The starting design is a mostly helical minibinder of 82 residues, set against a histidine phosphatase family protein from Actinomycetota. Every structure and outcome here comes from computation, and no affinity has been measured.

Target sequence: MTLYLVRHGSAGARDDSDPHDDDRPLDPIGHQQAERIRDWLVHESPVVVRSSPYRRCVQTVDPLAAALGLDVVVDERLAEGTPIEESWALVEELVTTTAVLCSHGDVIPELVSRAQRRGMVVPGKSGCSKGSVWALRHWDDRTFATGLYTPVRV

Starting design: NEEEEDEELIEELKRFLEDQEEDDDDYELEMYLAALIGRLVERRGESVYDKFTPQQRKILERYYEFYKSMSPEQKERFRRDR

The predicted pose of the binder on its target:
Amino acid sequence: MTLYLVRHGSAGARDDSDPHDDDRPLDPIGHQQAERIRDWLVHESPVVVRSSPYRRCVQTVDPLAAALGLDVVVDERLAEGTPIEESWALVEELVTTTAVLCSHGDVIPELVSRAQRRGMVVPGKSGCSKGSVWALRHWDDRTFATGLYTPVRV
Amino acid sequence: NEEEEDEELIEELKRFLEDQEEDDDDYELEMYLAALIGRLVERRGESVYDKFTPQQRKILERYYEFYKSMSPEQKERFRRDR
């Protein structure tokens, strides 16, 4: 079992005046990142693909889900600004499966930080670049034993 | 205790600052990192910057300015126990 935390890909500049930032799509770099993520994670055979409702998040994992014959399941607990307890509860629901969760640059570091405070070892670098993937492995009732961070550059 | 928590936050900041690719529209991560440095500065004052390189300090000072612009609700979101 491995839990993959995917930050949405590149999506261009935020327009602070736009009340519908949740509709901002991936840019061309972000779409290339989504294809790289598909090409990689399809071989890990995830059985669950969940995403924040934000369009850029759904778009990031759409190619992977299509290649697997799965639907992207929207989960509000992955949305930008979600309290840690809600997103952590989702993690706990999925620890017995190989799953992909797509979310944001505020949610993912908070999840990783909690896992680390509870004992998760990160043998490589940490980060949360757009399009990156955290692989969390070997759940022990409180946390994962290891986490591996991989940026996806195009 | 607070000192152990602060040391953990400092190390977290260092890791994210070293591994982060520069991105001029990284609002979500900026909000997260701004909350971390904001909490540290509120508790220990500007002496916390002595734990970082000059380049890291420059980046964190920008994040601290962003923190000061955050709403009370945004700031409260990141005050929870970790």

The binder's first helix lays Phe16 against the target's Pro109 and Gly127. Its second helix points Glu28 into a pocket formed by the target's Arg7, His8, Arg56 and His104, while an acidic loop just before that helix meets Arg7 and Lys130. From its fifth helix, Arg77 and Phe78 reach the target's Asp106 and Glu110. Each design is compared with its parent, the best design so far.

We begin with D26N/R77L, which is predicted to bind far more weakly. In the parent, loop residue Asp26 forms a salt bridge with the target's Arg7, and Arg77 pairs with the target's Asp106 and Glu110. Both charges are removed and no reliable pose emerges, so we cannot divide the blame.

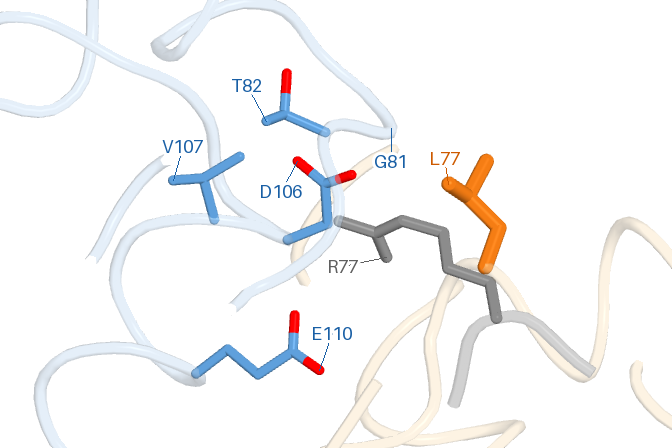
R77L overlaid on the parent's pose, with the old side chain gray, the new one orange, and target residues including Asp106 and Glu110 blue. Here and below, any dashes link polar atoms that lie close in one sampled model; the description keeps to bonds found in a majority of the models.

With E21A, predicted binding is much weaker, and the model cannot place the binder with confidence. Glu21 lies in the binder's loop and has no lasting contact with the target, so the contacts do not explain this.

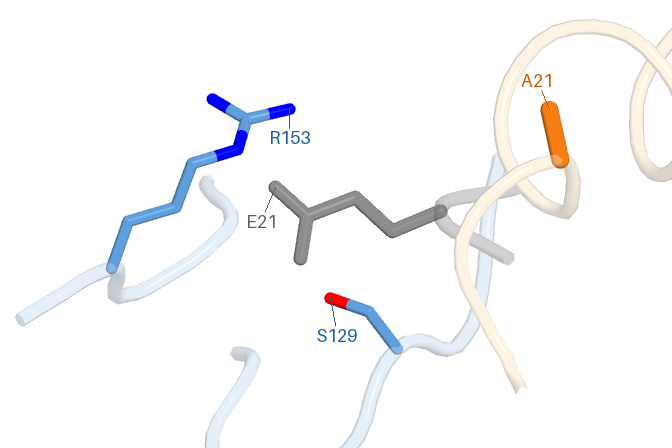
E21A overlaid on the parent's pose, near the target's Ser129 and Arg153.

F16E is also predicted to bind far more weakly. The binder's phenyl ring covered the target's Pro109 and Gly127, and with glutamate there is no convincing pose. A carboxylate probably gives up water there without finding a positive partner.

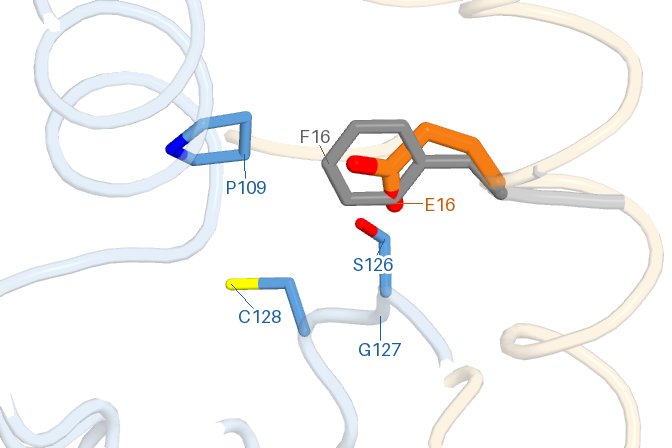
F16E overlaid on the parent's pose, beside the target's Pro109, Gly127 and Cys128.

Next comes D19E/K68R, and predicted binding weakens sharply. Asp19, in the binder's first helix, only grazes the target's Ser126, Gly127 and Tyr149, and Lys68, in the fourth, makes no persistent contact. Both mutations keep their charge, and the contacts offer no reason why the pose becomes uncertain.

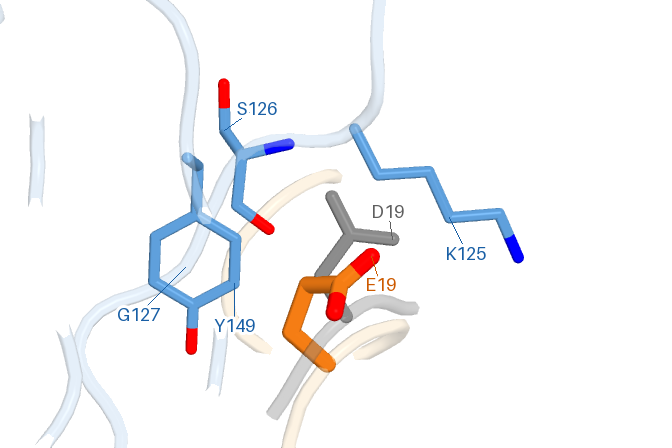
D19E with the target's Lys125, Ser126, Gly127 and Tyr149.

The pair F16H/Y27L is predicted to bind much more weakly, without a dependable pose. Histidine offers a smaller, more polar ring to the target's Pro109, and leucine replaces the second-helix tyrosine that leaned on the target's Arg14. Either mutation could be responsible.

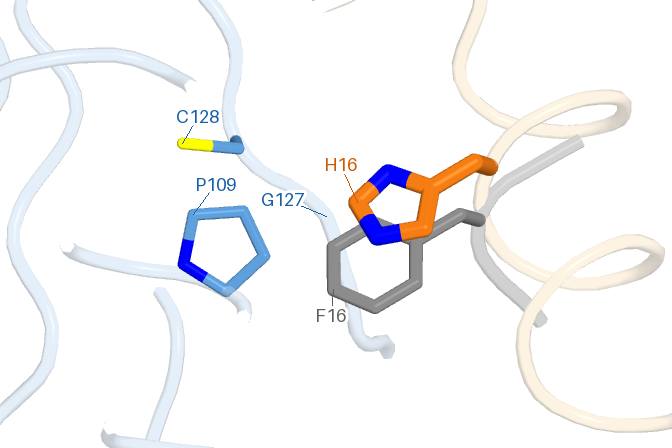
F16H beside the target's Pro109, Gly127 and Cys128.

For E28Q, the prediction is far weaker binding. The binder's Glu28 makes salt bridges with the target's Arg7 and Arg56 and hydrogen bonds with His8, His104 and the Gly105 backbone. Glutamine has nearly the same shape but no charge, and it yields no trustworthy pose, which suggests that this basic pocket needs an anion.

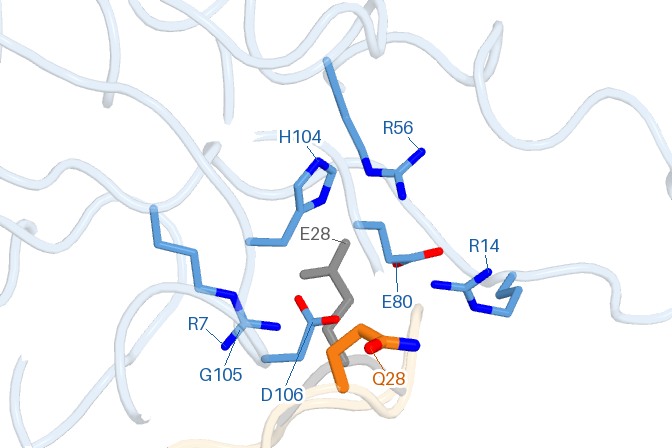
E28Q among the target's Arg7, Arg56, Glu80 and His104.

E21W is predicted to bind far more weakly, and its placement is unresolved. A large side chain thus fares like a small one at this loop position. The binder's Glu21 may help through loop shape or overall charge, though no direct contact shows it.

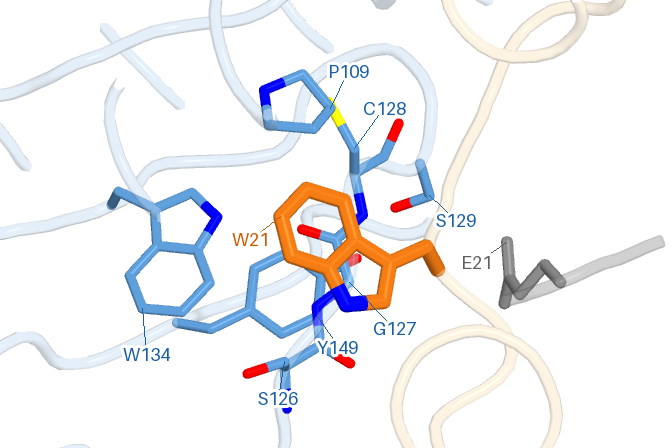
E21W overlaid on the parent's pose, near the target's Cys128, Ser129, Trp134 and Tyr149.

Q20V is predicted to bind more tightly and becomes the parent. Neither glutamine nor valine holds a contact with the target from this loop position. Elsewhere, the binder's Asp26 gains a salt bridge with Lys130 and a backbone hydrogen bond to Arg14, while its Tyr32 leaves Asp106 and its Arg77 loses the bond to Gly81. Perhaps the branched valine steers the loop into a better fit.

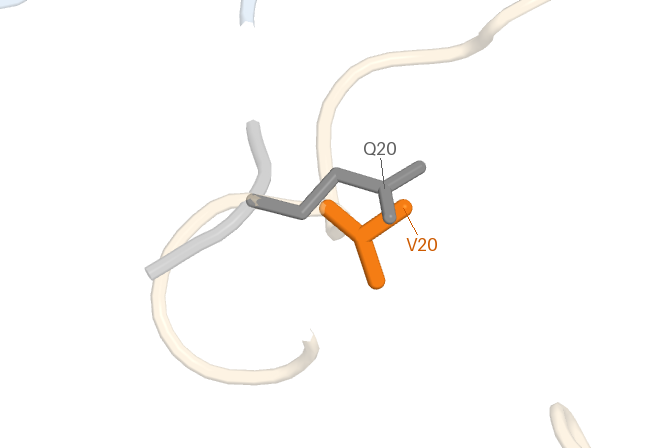
Q20V, with no target residue close enough to be drawn.

On this parent, D24K/L29N is predicted to bind much more weakly, and no credible pose is found. The binder's Asp24 paired with the target's Arg7, which lysine would be expected to repel. Asparagine also puts a polar group where the second helix's Leu29 rested against the target's Cys128. The two effects cannot be separated.

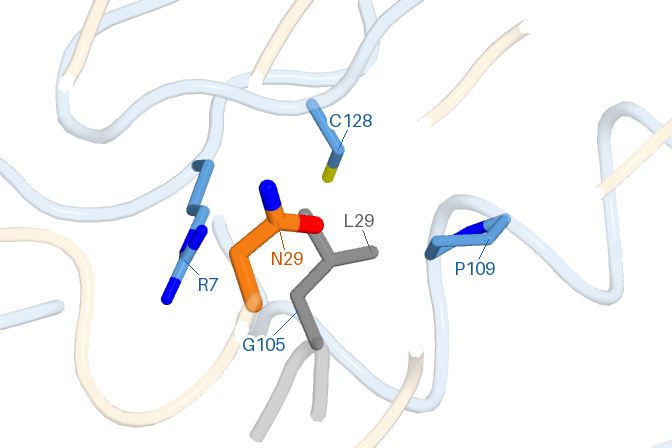
L29N near the target's Arg7, Gly105, Pro109 and Cys128.

D24A alone gives weaker predicted binding. Alanine cannot keep the salt bridge to the target's Arg7. The binder's Asp26 also lets go of Arg14 and Lys130, and its Leu29 leaves Cys128, although some contacts form elsewhere. The aspartate seems to help seat the whole loop.

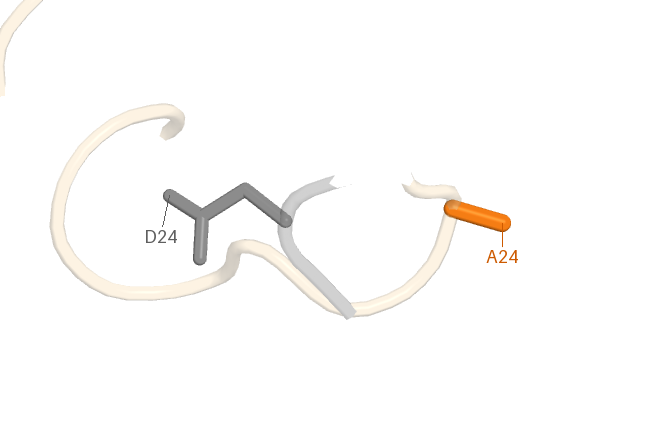
D24A with the old binder overlaid on the new pose and no target residue near enough to draw.

Y27R is predicted to bind more tightly, and we carry it forward. Like the tyrosine, the binder's arginine lies along the target's Arg14, but it adds a salt bridge to the target's Asp16. That pairing plausibly outweighs the cost of bringing positive charges together.

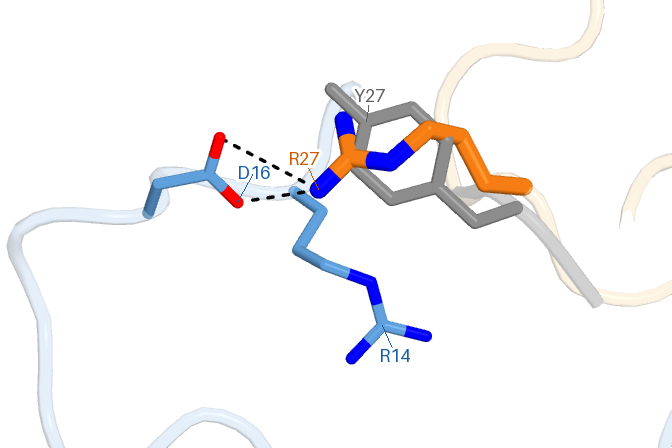
Y27R with the target's Arg14 and Asp16.

With Y32H/R77L, binding is predicted to be far weaker. In the binder's second helix, His32 keeps the tyrosine's contacts with the target's Pro109 and Glu110 and adds Asp106. Leu77 still touches the target's Gly81 but loses the salt bridge to Asp106 and the hydrogen bond to the Thr82 backbone. Those losses are a likely cause, though R77L is never tested alone.

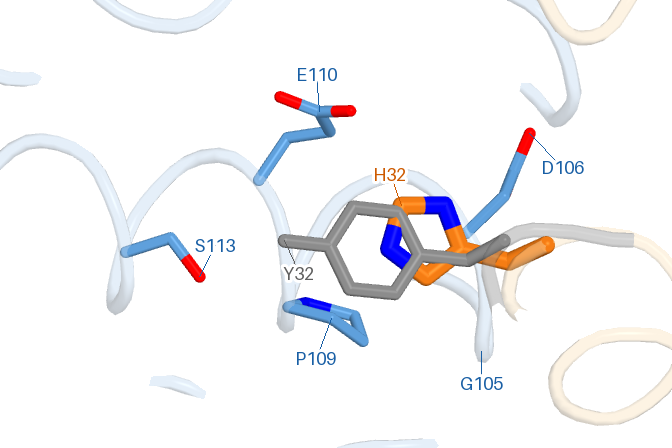
Y32H beside the target's Asp106, Pro109 and Glu110.

E28D is predicted to bind more weakly. The shorter acid keeps the salt bridge with the target's Arg7 but loses the one with Arg56, along with the hydrogen bonds to His8 and His104. It also sits near the target's acidic Asp106. Reach, then, appears to matter as well as charge.

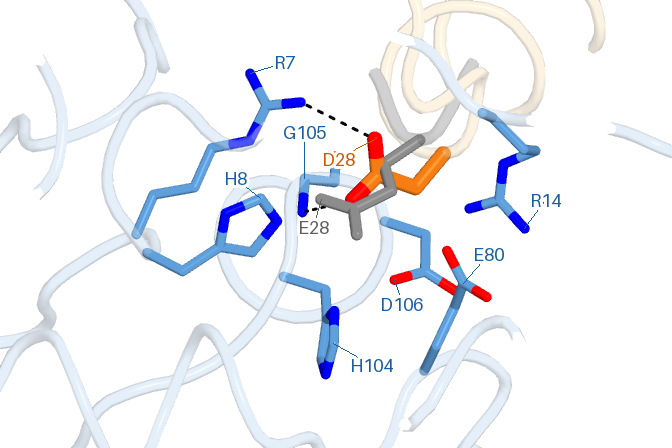
E28D among the target's Arg7, His8, His104 and Asp106.

F16Y/D19T brings tighter predicted binding and becomes the parent. The binder's Tyr16 keeps the ring against the target's Pro109 and Gly127 and extends to Ser126. Asp19 had come to engage the target's Tyr149 and Arg153; Thr19 instead touches Lys125 and hydrogen bonds to the Ser126 backbone. The first helix seems to fit this target loop more closely, but neither mutation can claim the credit alone.

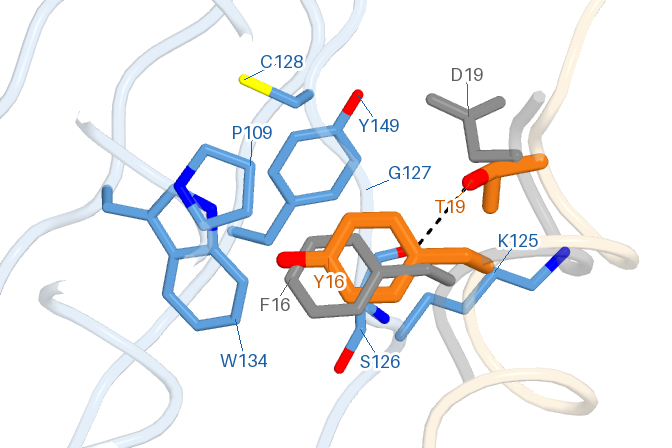
F16Y/D19T with the target's Pro109, Lys125, Ser126, Gly127 and Tyr149.

Y16K is predicted to bind far more weakly. The binder loses its ring against the target's Pro109, Ser126 and Gly127, and the model settles on no firm pose. Since either charge does poorly here, the patch probably prefers a broad, uncharged surface.

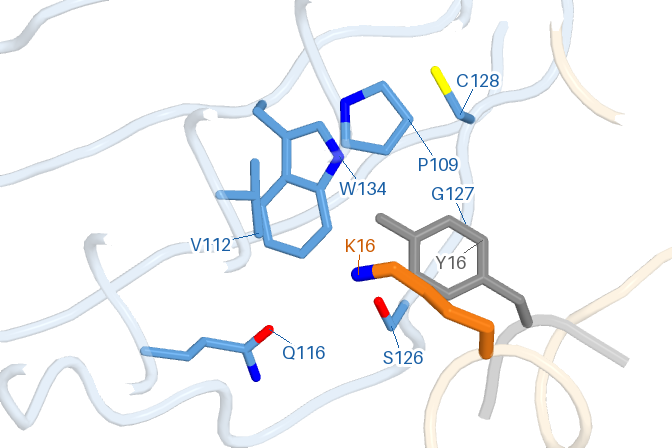
Y16K near the target's Pro109, Ser126, Gly127 and Cys128.

For R15D, predicted binding is again much weaker. From the binder's first helix, Arg15 hydrogen bonds to the target's Ser126 and the backbone of Val122 and Gly124. Aspartate reaches only Lys125 and Ser126, while the binder's Thr19 loses its contacts and its Glu12 loses a bond to Ser113. A short acid presumably cannot replace a long donor to backbone carbonyls.

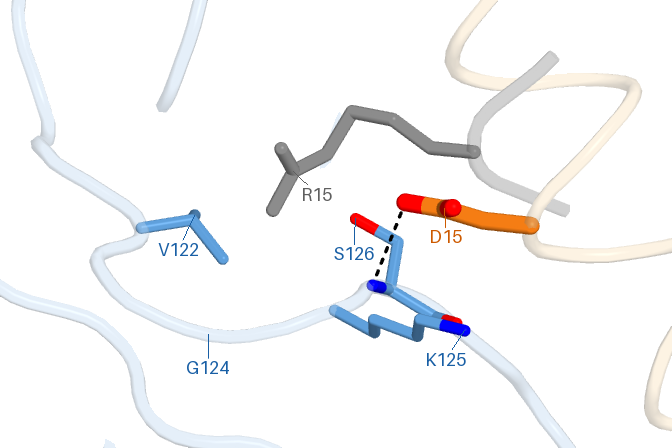
R15D with the target's Val122, Gly124, Lys125 and Ser126.

R80V is predicted to bind about as tightly as the parent, which we keep. Near the binder's C-terminus, Arg80 hydrogen bonds to the target's Ser113 but lies against the like-charged Arg117. Valine merely brushes Arg117, so the lost bond and the relieved repulsion may cancel.

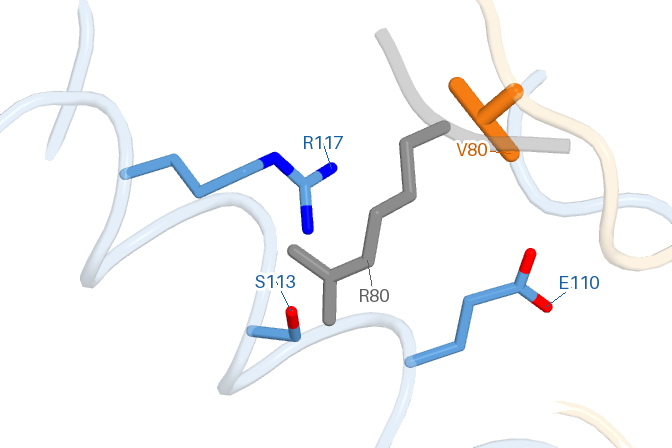
R80V near the target's Glu110, Ser113 and Arg117.

D26E/F78L is predicted to bind far more weakly, with no pose we can rely on. It lengthens the binder's loop acid that paired with the target's Arg7 and removes the fifth-helix ring that lay against the target's Glu110. Either could spoil a close fit.

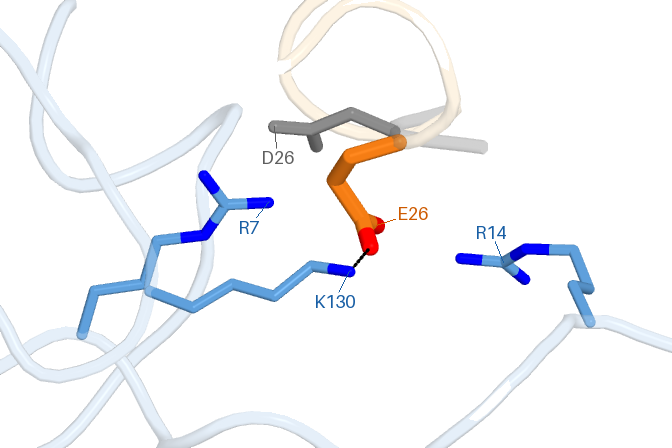
D26E with the target's Arg7, Arg14 and Lys130.

The best design overall carries F16Y/D19T/Q20V/Y27R. It has a confidently modelled interface and is predicted to bind far more tightly than the starting design.

Final design: NEEEEDEELIEELKRYLETVEEDDDDRELEMYLAALIGRLVERRGESVYDKFTPQQRKILERYYEFYKSMSPEQKERFRRDR

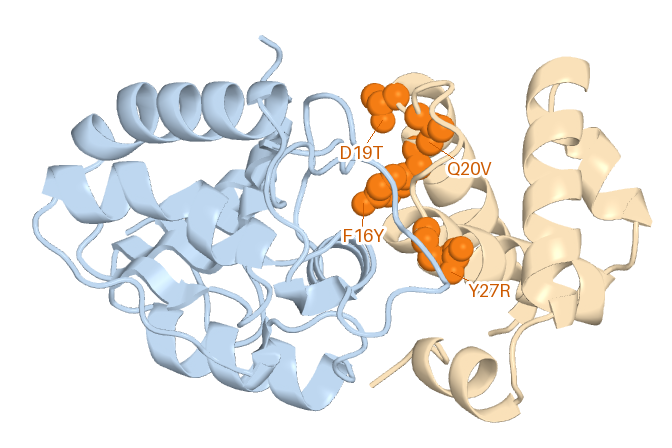
The final complex, with the target pale blue, the binder pale orange and the side chains that differ from the start as orange spheres.

So what does this target want? The predictions favor a glutamate at binder position 28, with both the charge and the length to span the pocket of Arg7, His8, Arg56 and His104. They favor an acidic loop leading into it, keeping Glu21 and Asp24, with valine at 20, and an arginine at 27 to reach the target's Asp16. On the first helix, they favor arginine at 15 for the target's backbone carbonyls and phenylalanine or tyrosine at 16 over Pro109 and Gly127, with tyrosine and Thr19 supported as a pair.

The binder's Asp26, Leu29, Tyr32, Arg77 and Phe78 also line the interface and look worth keeping, although they were changed only in pairs, while position 80 tolerates valine. The predictions argue against a charge at 16, an acid at 15, a neutral or shortened side chain at 28, and the assumption that a loop residue without target contacts is free to change.